Student: The target is a LuxR C-terminal-related transcriptional regulator from Atopobiaceae: MTLPGASRRAWGGEDGAAFGGGLPRPSGSSREEALDTYIEKLGLTAREAEVCGLLLSTDLGVQEIADEIFISRRVAQRHIAAIYEKAEVTTRLGLYRDFVAWFDEGAN
The starting nanobody, numbered sequentially, is: EVQLQASGGGLVQAGGSLRLSCAASRSSGRIIYTGWYRQAPGKQRELVASILRNGNTDYPDSVKGRFAISRDNAENTVYLQMNSLKPEDTAVYYCNTLDSRGRRFWGQGTQVTVSS

Structure prediction before any mutation:
Amino acid sequence: MTLPGASRRAWGGEDGAAFGGGLPRPSGSSREEALDTYIEKLGLTAREAEVCGLLLSTDLGVQEIADEIFISRRVAQRHIAAIYEKAEVTTRLGLYRDFVAWFDEGAN
Amino acid sequence: EVQLQASGGGLVQAGGSLRLSCAASRSSGRIIYTGWYRQAPGKQRELVASILRNGNTDYPDSVKGRFAISRDNAENTVYLQMNSLKPEDTAVYYCNTLDSRGRRFWGQGTQVTVSS
């Protein structure tokens, strides 16, 4: 994989991932925009985004989330499963940790 | 504090059109999701349209092709264009927002009545 840059010093900086390995900071670089950019990063549908927001910002359980947005528990569980699959996590704590990592990368 | 103003309801004959609006007064966070819900007497509230800040929309089959949600980029206002209205669309319509901090807000309802 060849990349431009590192220029006249040919000592591997251009082939390495050192400067190109991190994700760019999210636009705005603020806590208030972190959820928006996280939703976009995951490619969530509008309904999944609504559920994701509740998962990350409240302590509501699955039935309570279902009640809040007027769907069945089974439908809520399907949205949650899709979110977990897209985020490559298996638990709500995992999702929260992935979100925090995303936010921290934006701050770095 | 965020205050949502839902308006545009009224009485219309079947086949007619109405445009609802949902305006947010102010928010400490960006609004990332807006949903329109409706509730007919004796029925459970249901989603009829939603839009993300990035423009992605979602509609149930019952209104797909007849309803269109849109966002005014210059204002904190979301619109629901309802065309080809049917008597079964009669309900109180509510808007709901989710901001970038994960806070949810509901507007007051606006009545839509479609006469046959």
């Amino acid at each position: 994989m060849t990349l431009p840059g590192a220029s006249r010093r040919a000592w591997g900086g251009e082939d390495g991932a050192a400067f190109g390995g991190g994700l760019p900071r999210p636009s705005g670089s603020s806590r208030e925009e972190a959820l928006d950019t996280y939703i976009e990063k995951l490619g969530l549908t509008a309904r999944e985004a609504e559920v994701c927001g509740l998962l990350l910002s409240t302590d509501l359980g699955v039935q309570e989330i279902a009640d809040e947005i007027f769907i069945s528990r089974r439908v809520a569980q399907r949205h949650i499963a899709a979110i977990y699959e897209k985020a490559e996590v298996t638990t709500r704590l995992g999702l929260y940790r992935d979100f925090v990592a995303w936010f921290d990368e934006g701050a770095n | 504090e965020v205050q949502l103003q839902a308006s545009g309801g009224g009485l219309v004959q079947a086949g007619g059109s109405l445009r609802l609006s949902c305006a947010a007064s102010r928010s400490s966070g960006r609004i990332i999701y807006t949903g329109w819900y409706r509730q007919a007497p004796g029925k459970q509230r249901e989603l009829v349209a939603s839009i993300l800040r990035n423009g992605n929309t979602d509609y149930p089959d019952s209104v797909k092709g007849r309803f269109a949600i849109s966002r005014d980029n210059a204002e904190n206002t979301v619109y629901l264009q309802m065309n080809s209205l049917k008597p079964e669309d009669t309900a109180v319509y509510y808007c709901n927002t989710l901001d970038s901090r994960g806070r949810r807000f509901w507007g007051q309802g606006t009545q839509v009545t479609v006469s046959s």

Tutor: The structures and binding outcomes here are computed, not measured.

Student: Real talk, is Ile32→Leu + Arg53→Ser in the nanobody bad news for binding?

Tutor: Yes, predicted binding suffers badly. Ile32 in CDR1 rests against target Leu35 and Asp36, while Arg53 in CDR2 grazes Asp36. The mutant has no reliable pose, and either change could be responsible.

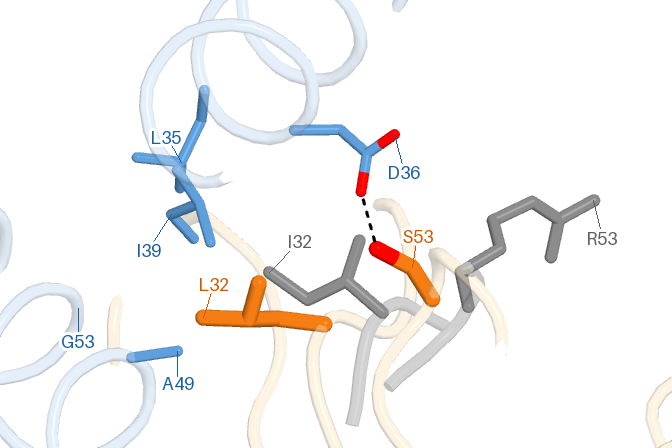
Ile32→Leu + Arg53→Ser near target Leu35 and Asp36, with old side chains gray, new ones orange and target residues blue. The close-ups each come from a single predicted structure, whose polar contacts are dashed; only those that persist from model to model count as bonds in the text.

Student: Can you tell me whether Arg53→Trp improves or worsens binding?

Tutor: It sharply worsens predicted binding, leaving no dependable pose. Arg53 makes little contact, but its positive charge may suit acidic target Asp36 better than a bulky ring does.

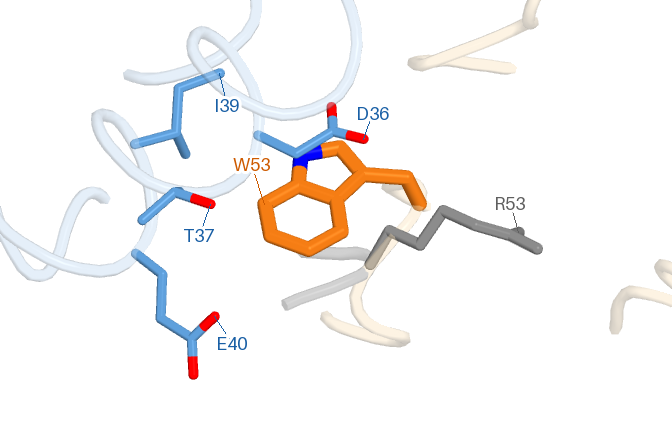
Arg53→Trp near target Asp36 and Glu40.

Student: Is the Tyr33→Trp variant a stronger binder?

Tutor: Yes, it is predicted to be stronger and becomes the current lead. Tyr33 in CDR1 hydrogen-bonds to target Glu50. Tryptophan still lies against Glu50 but bonds to the target's Ala46 backbone, which its ring NH may be well placed to reach. In CDR3, Ser100 takes over from Gly102 in bonding to target Ser57.

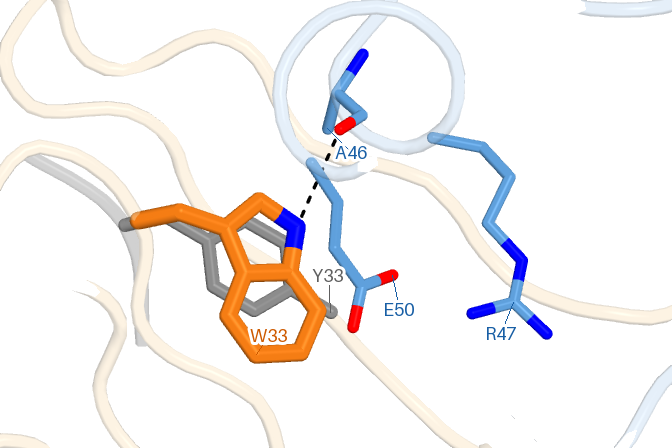
Tyr33→Trp beside target Ala46 and Glu50.

Student: Is Ser100→Tyr bad news?

Tutor: Yes, expected binding falls steeply. Ser100 nestles against target Glu32 and Leu35, and with tyrosine no convincing pose emerges. The ring may not fit with its present neighbors.

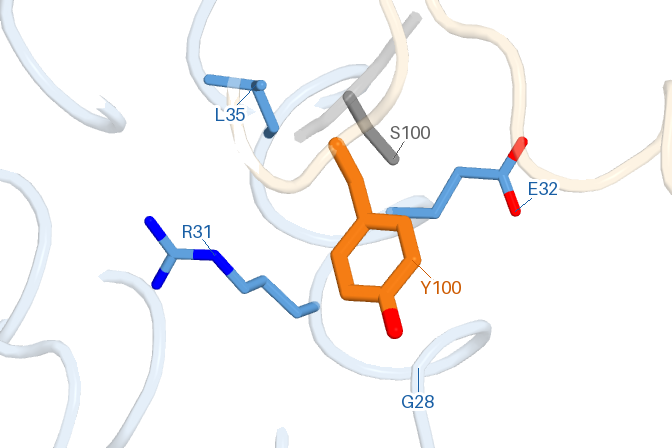
Ser100→Tyr near target Glu32 and Leu35.

Student: Does Ser28→Asn + Ser100→Tyr improve or worsen binding?

Tutor: It greatly worsens the prediction, and the pose is again uncertain. Ser28 in CDR1 has no steady target contact, and changing it does not rescue Tyr100.

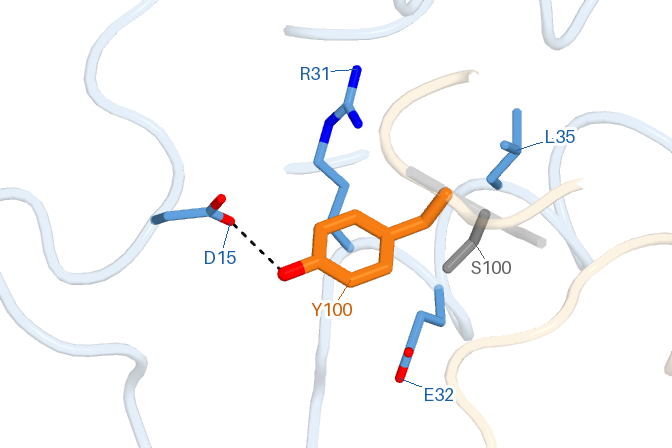
Ser100→Tyr near target Arg31, Glu32 and Leu35.

Student: Is Ser50→Thr + Leu52→Arg + Ser100→Glu + Gly102→Tyr a stronger binder?

Tutor: No, it is modelled as far weaker, with no settled pose. Ser50 and Gly102 only brush the target, but Leu52 in CDR2 covers target Ala46 and Ala49. Arginine would bring charge to that nonpolar patch, and Glu100 might repel target Glu32, though no single cause is isolated.

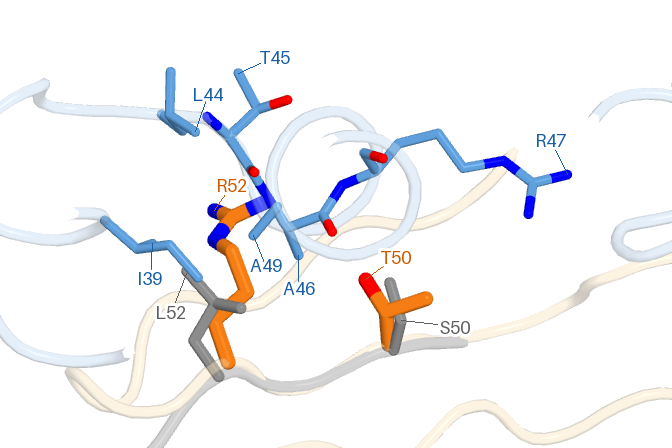
Leu52→Arg and Ser50→Thr overlaid on the lead's pose, near target Ala46 and Ala49.

Student: Real talk, is Ile32→Leu + Ser100→Tyr bad news?

Tutor: No, good news: predicted binding rises, making this the current lead. Tyr100 keeps serine's contacts, including the backbone bond to target Ser57, and adds packing and a hydrogen bond with target Asp36. Leu32 sits more loosely against target Leu35 than isoleucine does, and binder Arg30 moves its salt bridge from target Asp36 to Glu32. Since Tyr100 alone fares poorly, leucine may make room for the ring.

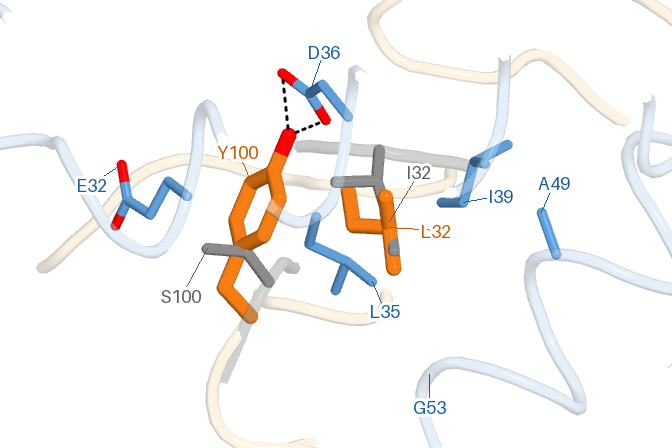
Ser100→Tyr + Ile32→Leu beside target Glu32, Leu35 and Asp36.

Student: Can you tell me whether Gly29→Thr + Arg53→Ser improves or worsens binding?

Tutor: It improves computed binding, so both mutations join the current lead. Arg53's salt bridge to target Asp36 in the previous lead becomes a serine hydrogen bond. Position 29 has no steady contact either way, but the pose shifts and binder Arg30 meets target Arg8. These contacts don't clearly explain the gain.

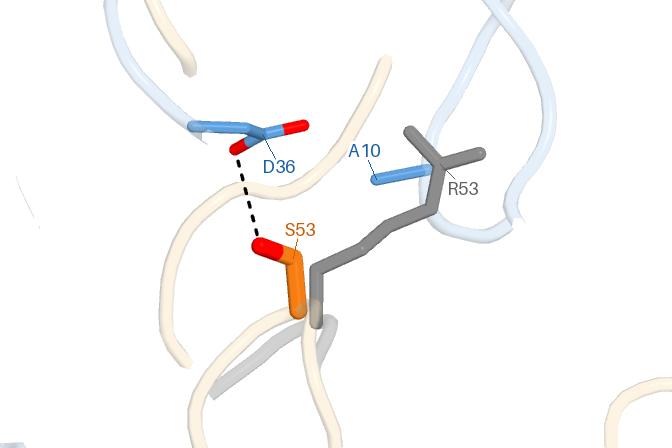
Arg53→Ser near target Ala10 and Asp36, with the old binder overlaid on the new pose.

Student: Is the Leu52→Pro variant stronger?

Tutor: No, it is predicted to be much weaker and has no reliable pose. Proline probably covers target Ala46 and Ala49 less well than leucine, and may distort CDR2.

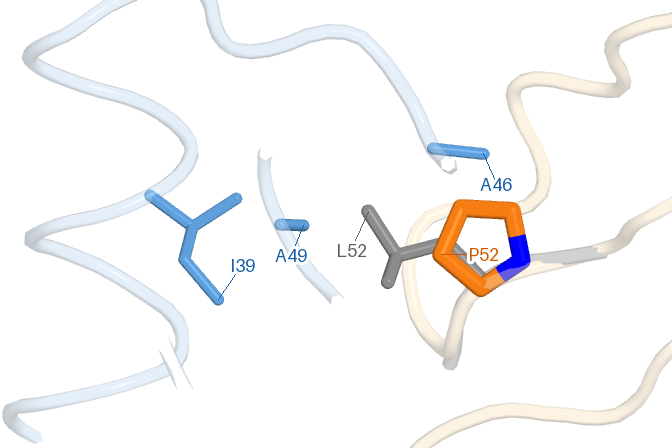
Leu52→Pro overlaid on the lead's pose, near target Ala46 and Ala49.

Student: Is Ser28→Asn bad news?

Tutor: No, the prediction is neutral, so the current lead stays. Neither side chain holds the target steadily. The pose shifts, bringing binder Ile31 to target Ala18 and Phe19 while Arg30 leaves target Arg8, with no clear net benefit.

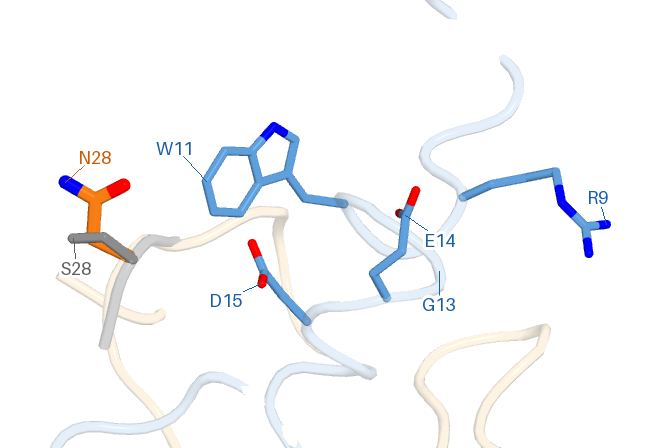
Ser28→Asn near target Arg9, Trp11 and Glu14.

Student: Does Ser50→Arg + Leu98→Tyr improve or worsen binding?

Tutor: It heavily worsens expected binding, and no trustworthy pose remains. Ser50 skims target Ala46, while Leu98 in CDR3 fits against target Glu50 and Leu54. Both replacements are larger, so crowding is plausible.

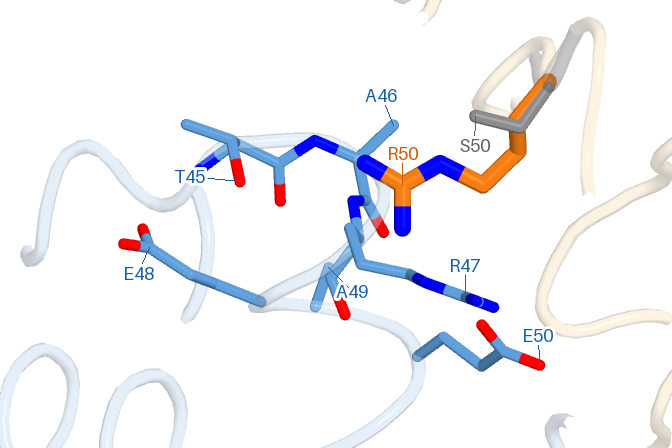
Ser50→Arg overlaid on the lead's pose, near target Ala46 and Arg47.

Student: Is Ser53→Pro + Leu98→Phe a stronger binder?

Tutor: No, it is computed to be far weaker, without a dependable pose. Proline lacks the hydroxyl for bonding to target Asp36, and another aromatic at 98 may fit poorly against target Leu54. Either could matter.

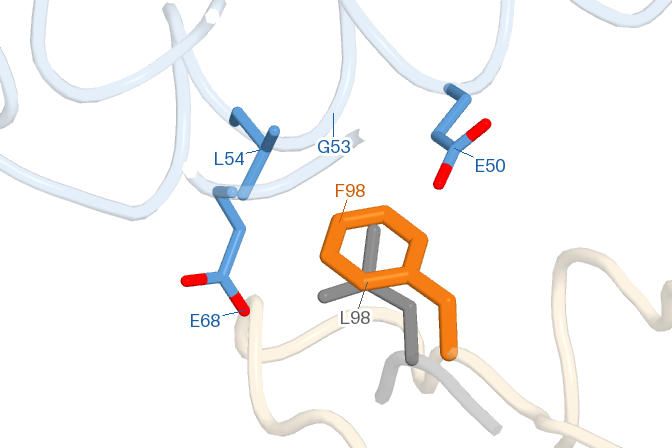
Leu98→Phe near target Glu50 and Leu54.

Student: Real talk, is Leu52→Asp bad news?

Tutor: Yes, predicted binding drops sharply and the pose becomes uncertain. Burying a carboxylate against target Ala46 and Ala49 would likely strip away its water without offering a partner.

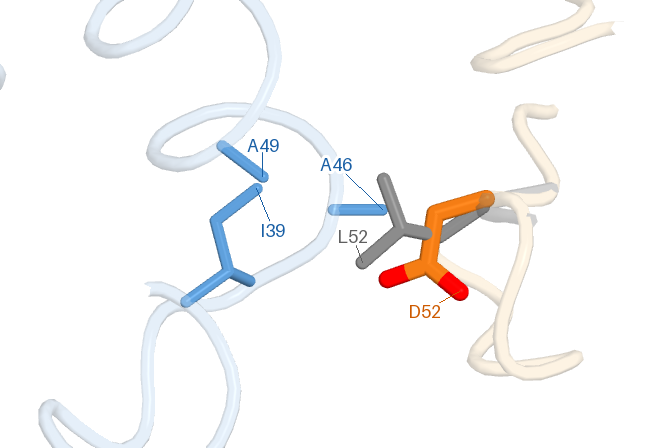
Leu52→Asp overlaid on the lead's pose, near target Ala46 and Ala49.

Student: Can you tell me whether Ser28→Asn + Leu52→Ile + Asn56→Thr + Arg101→Ser improves or worsens binding?

Tutor: It improves modelled binding, and this mutant becomes the current lead. Ile52 preserves the nonpolar contact with target Ala46 and Ala49. Positions 56 and 101 stay at the fringe, and 28 still lacks steady contact. The pose shifts, and framework Asn76 meets target Trp11, but no one mutation can claim the credit.

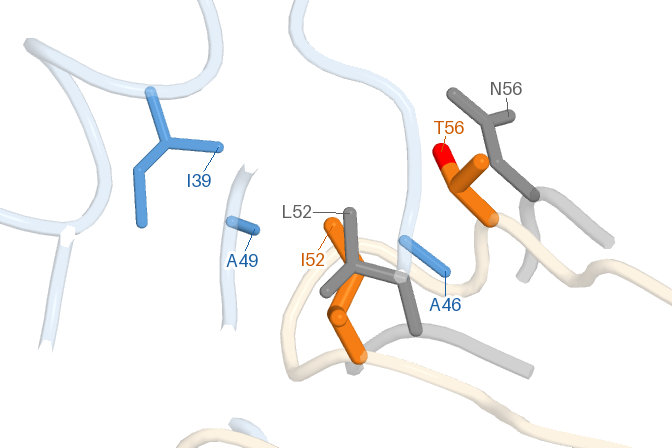
Leu52→Ile and Asn56→Thr near target Ile39, Ala46 and Ala49.

Student: Is the Trp33→Tyr + Arg104→Lys variant stronger?

Tutor: No, it is predicted to be weaker. Tyr33 bonds to target Glu50 in place of the Ala46 backbone. Arg104 in CDR3 forms salt bridges with target Glu50 and Glu68, whereas lysine keeps only the Glu50 bridge, perhaps because its charged tip is narrower. The pose also shifts, and binder Ala24 and Asn76 lose target Trp11.

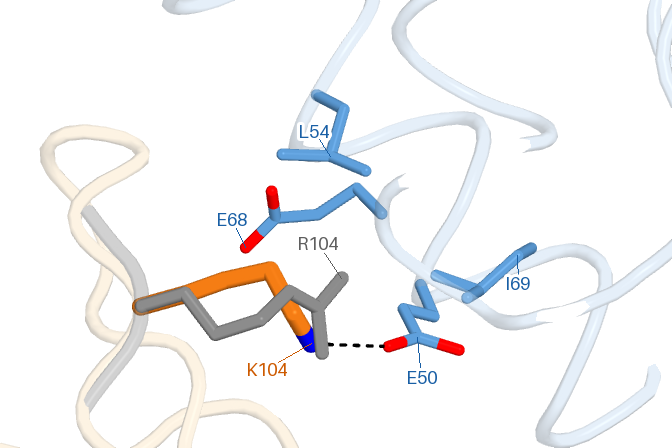
Arg104→Lys near target Glu50 and Glu68, with the old binder overlaid on the new pose.

Student: Is Ser27→Tyr + Thr29→Ile + Asn54→Tyr + Asp58→Gly bad news?

Tutor: Yes, expected binding suffers greatly, with no convincing pose. Ser27, Thr29 and Asp58 make little or no contact, but Asn54 in CDR2 hydrogen-bonds to target Glu40. Disrupting that bond is one possible cause.

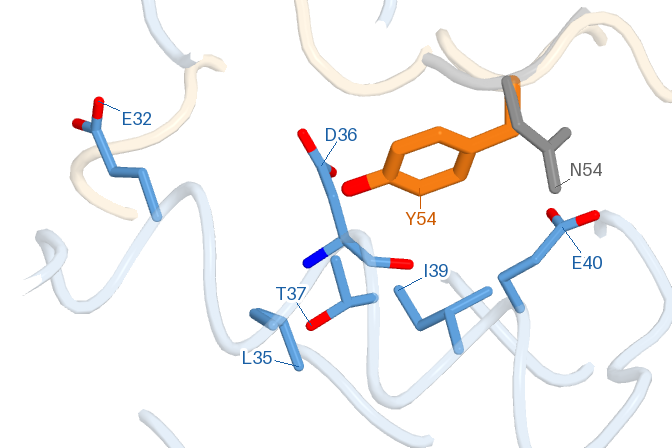
Asn54→Tyr overlaid on the lead's pose, near target Asp36 and Glu40.

Student: Does Trp33→Lys + Ser53→Tyr improve or worsen binding?

Tutor: It severely worsens predicted binding, leaving no settled pose. Lysine gives up the broad ring lying against target Glu50, and tyrosine may be too large for serine's bond to target Asp36.

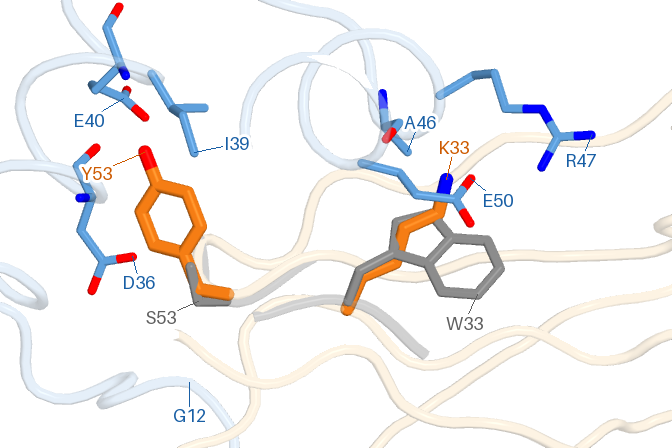
Trp33→Lys + Ser53→Tyr overlaid on the lead's pose, near target Asp36, Ala46 and Glu50.

Student: Which design comes out best?

Tutor: The lead that adds Asn28, Ile52, Thr56 and Ser101 to Thr29, Leu32, Trp33, Ser53 and Tyr100. It has a confidently modelled interface and is predicted to bind far better than the start: EVQLQASGGGLVQAGGSLRLSCAASRSNTRILWTGWYRQAPGKQRELVASIISNGTTDYPDSVKGRFAISRDNAENTVYLQMNSLKPEDTAVYYCNTLDYSGRRFWGQGTQVTVSS

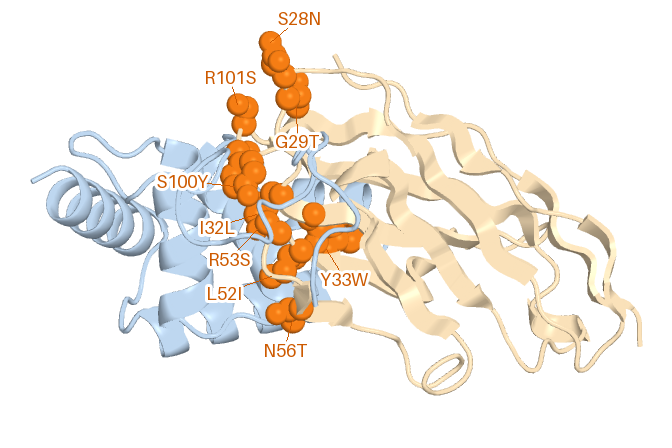
The final complex, with the target pale blue, the binder pale orange and side chains that differ from the start as orange spheres.

Student: So what does this target want from a binder?

Tutor: The predictions favor Trp33 against target Ala46 and Glu50, leucine or isoleucine at 52 over the target's alanines, and Leu98 against target Leu54. Tyr100 suits target Glu32, Leu35 and Asp36, but only in designs that also carry Leu32.

The target's acidic residues take hydrogen-bond donors and positive charge: binder Ser53 for Asp36, Asn54 for Glu40, and Arg104 for Glu50 and Glu68. The framework contributes too, with Tyr37, Arg45 and Trp106 against target Phe70, and Ala24, Arg71 and Asn76 around target Trp11.

The predictions argue against charge or proline at 52 and tryptophan at 53. Aromatics at 98, and tyrosine at 53 or 54, also look risky, though those appear only alongside other mutations.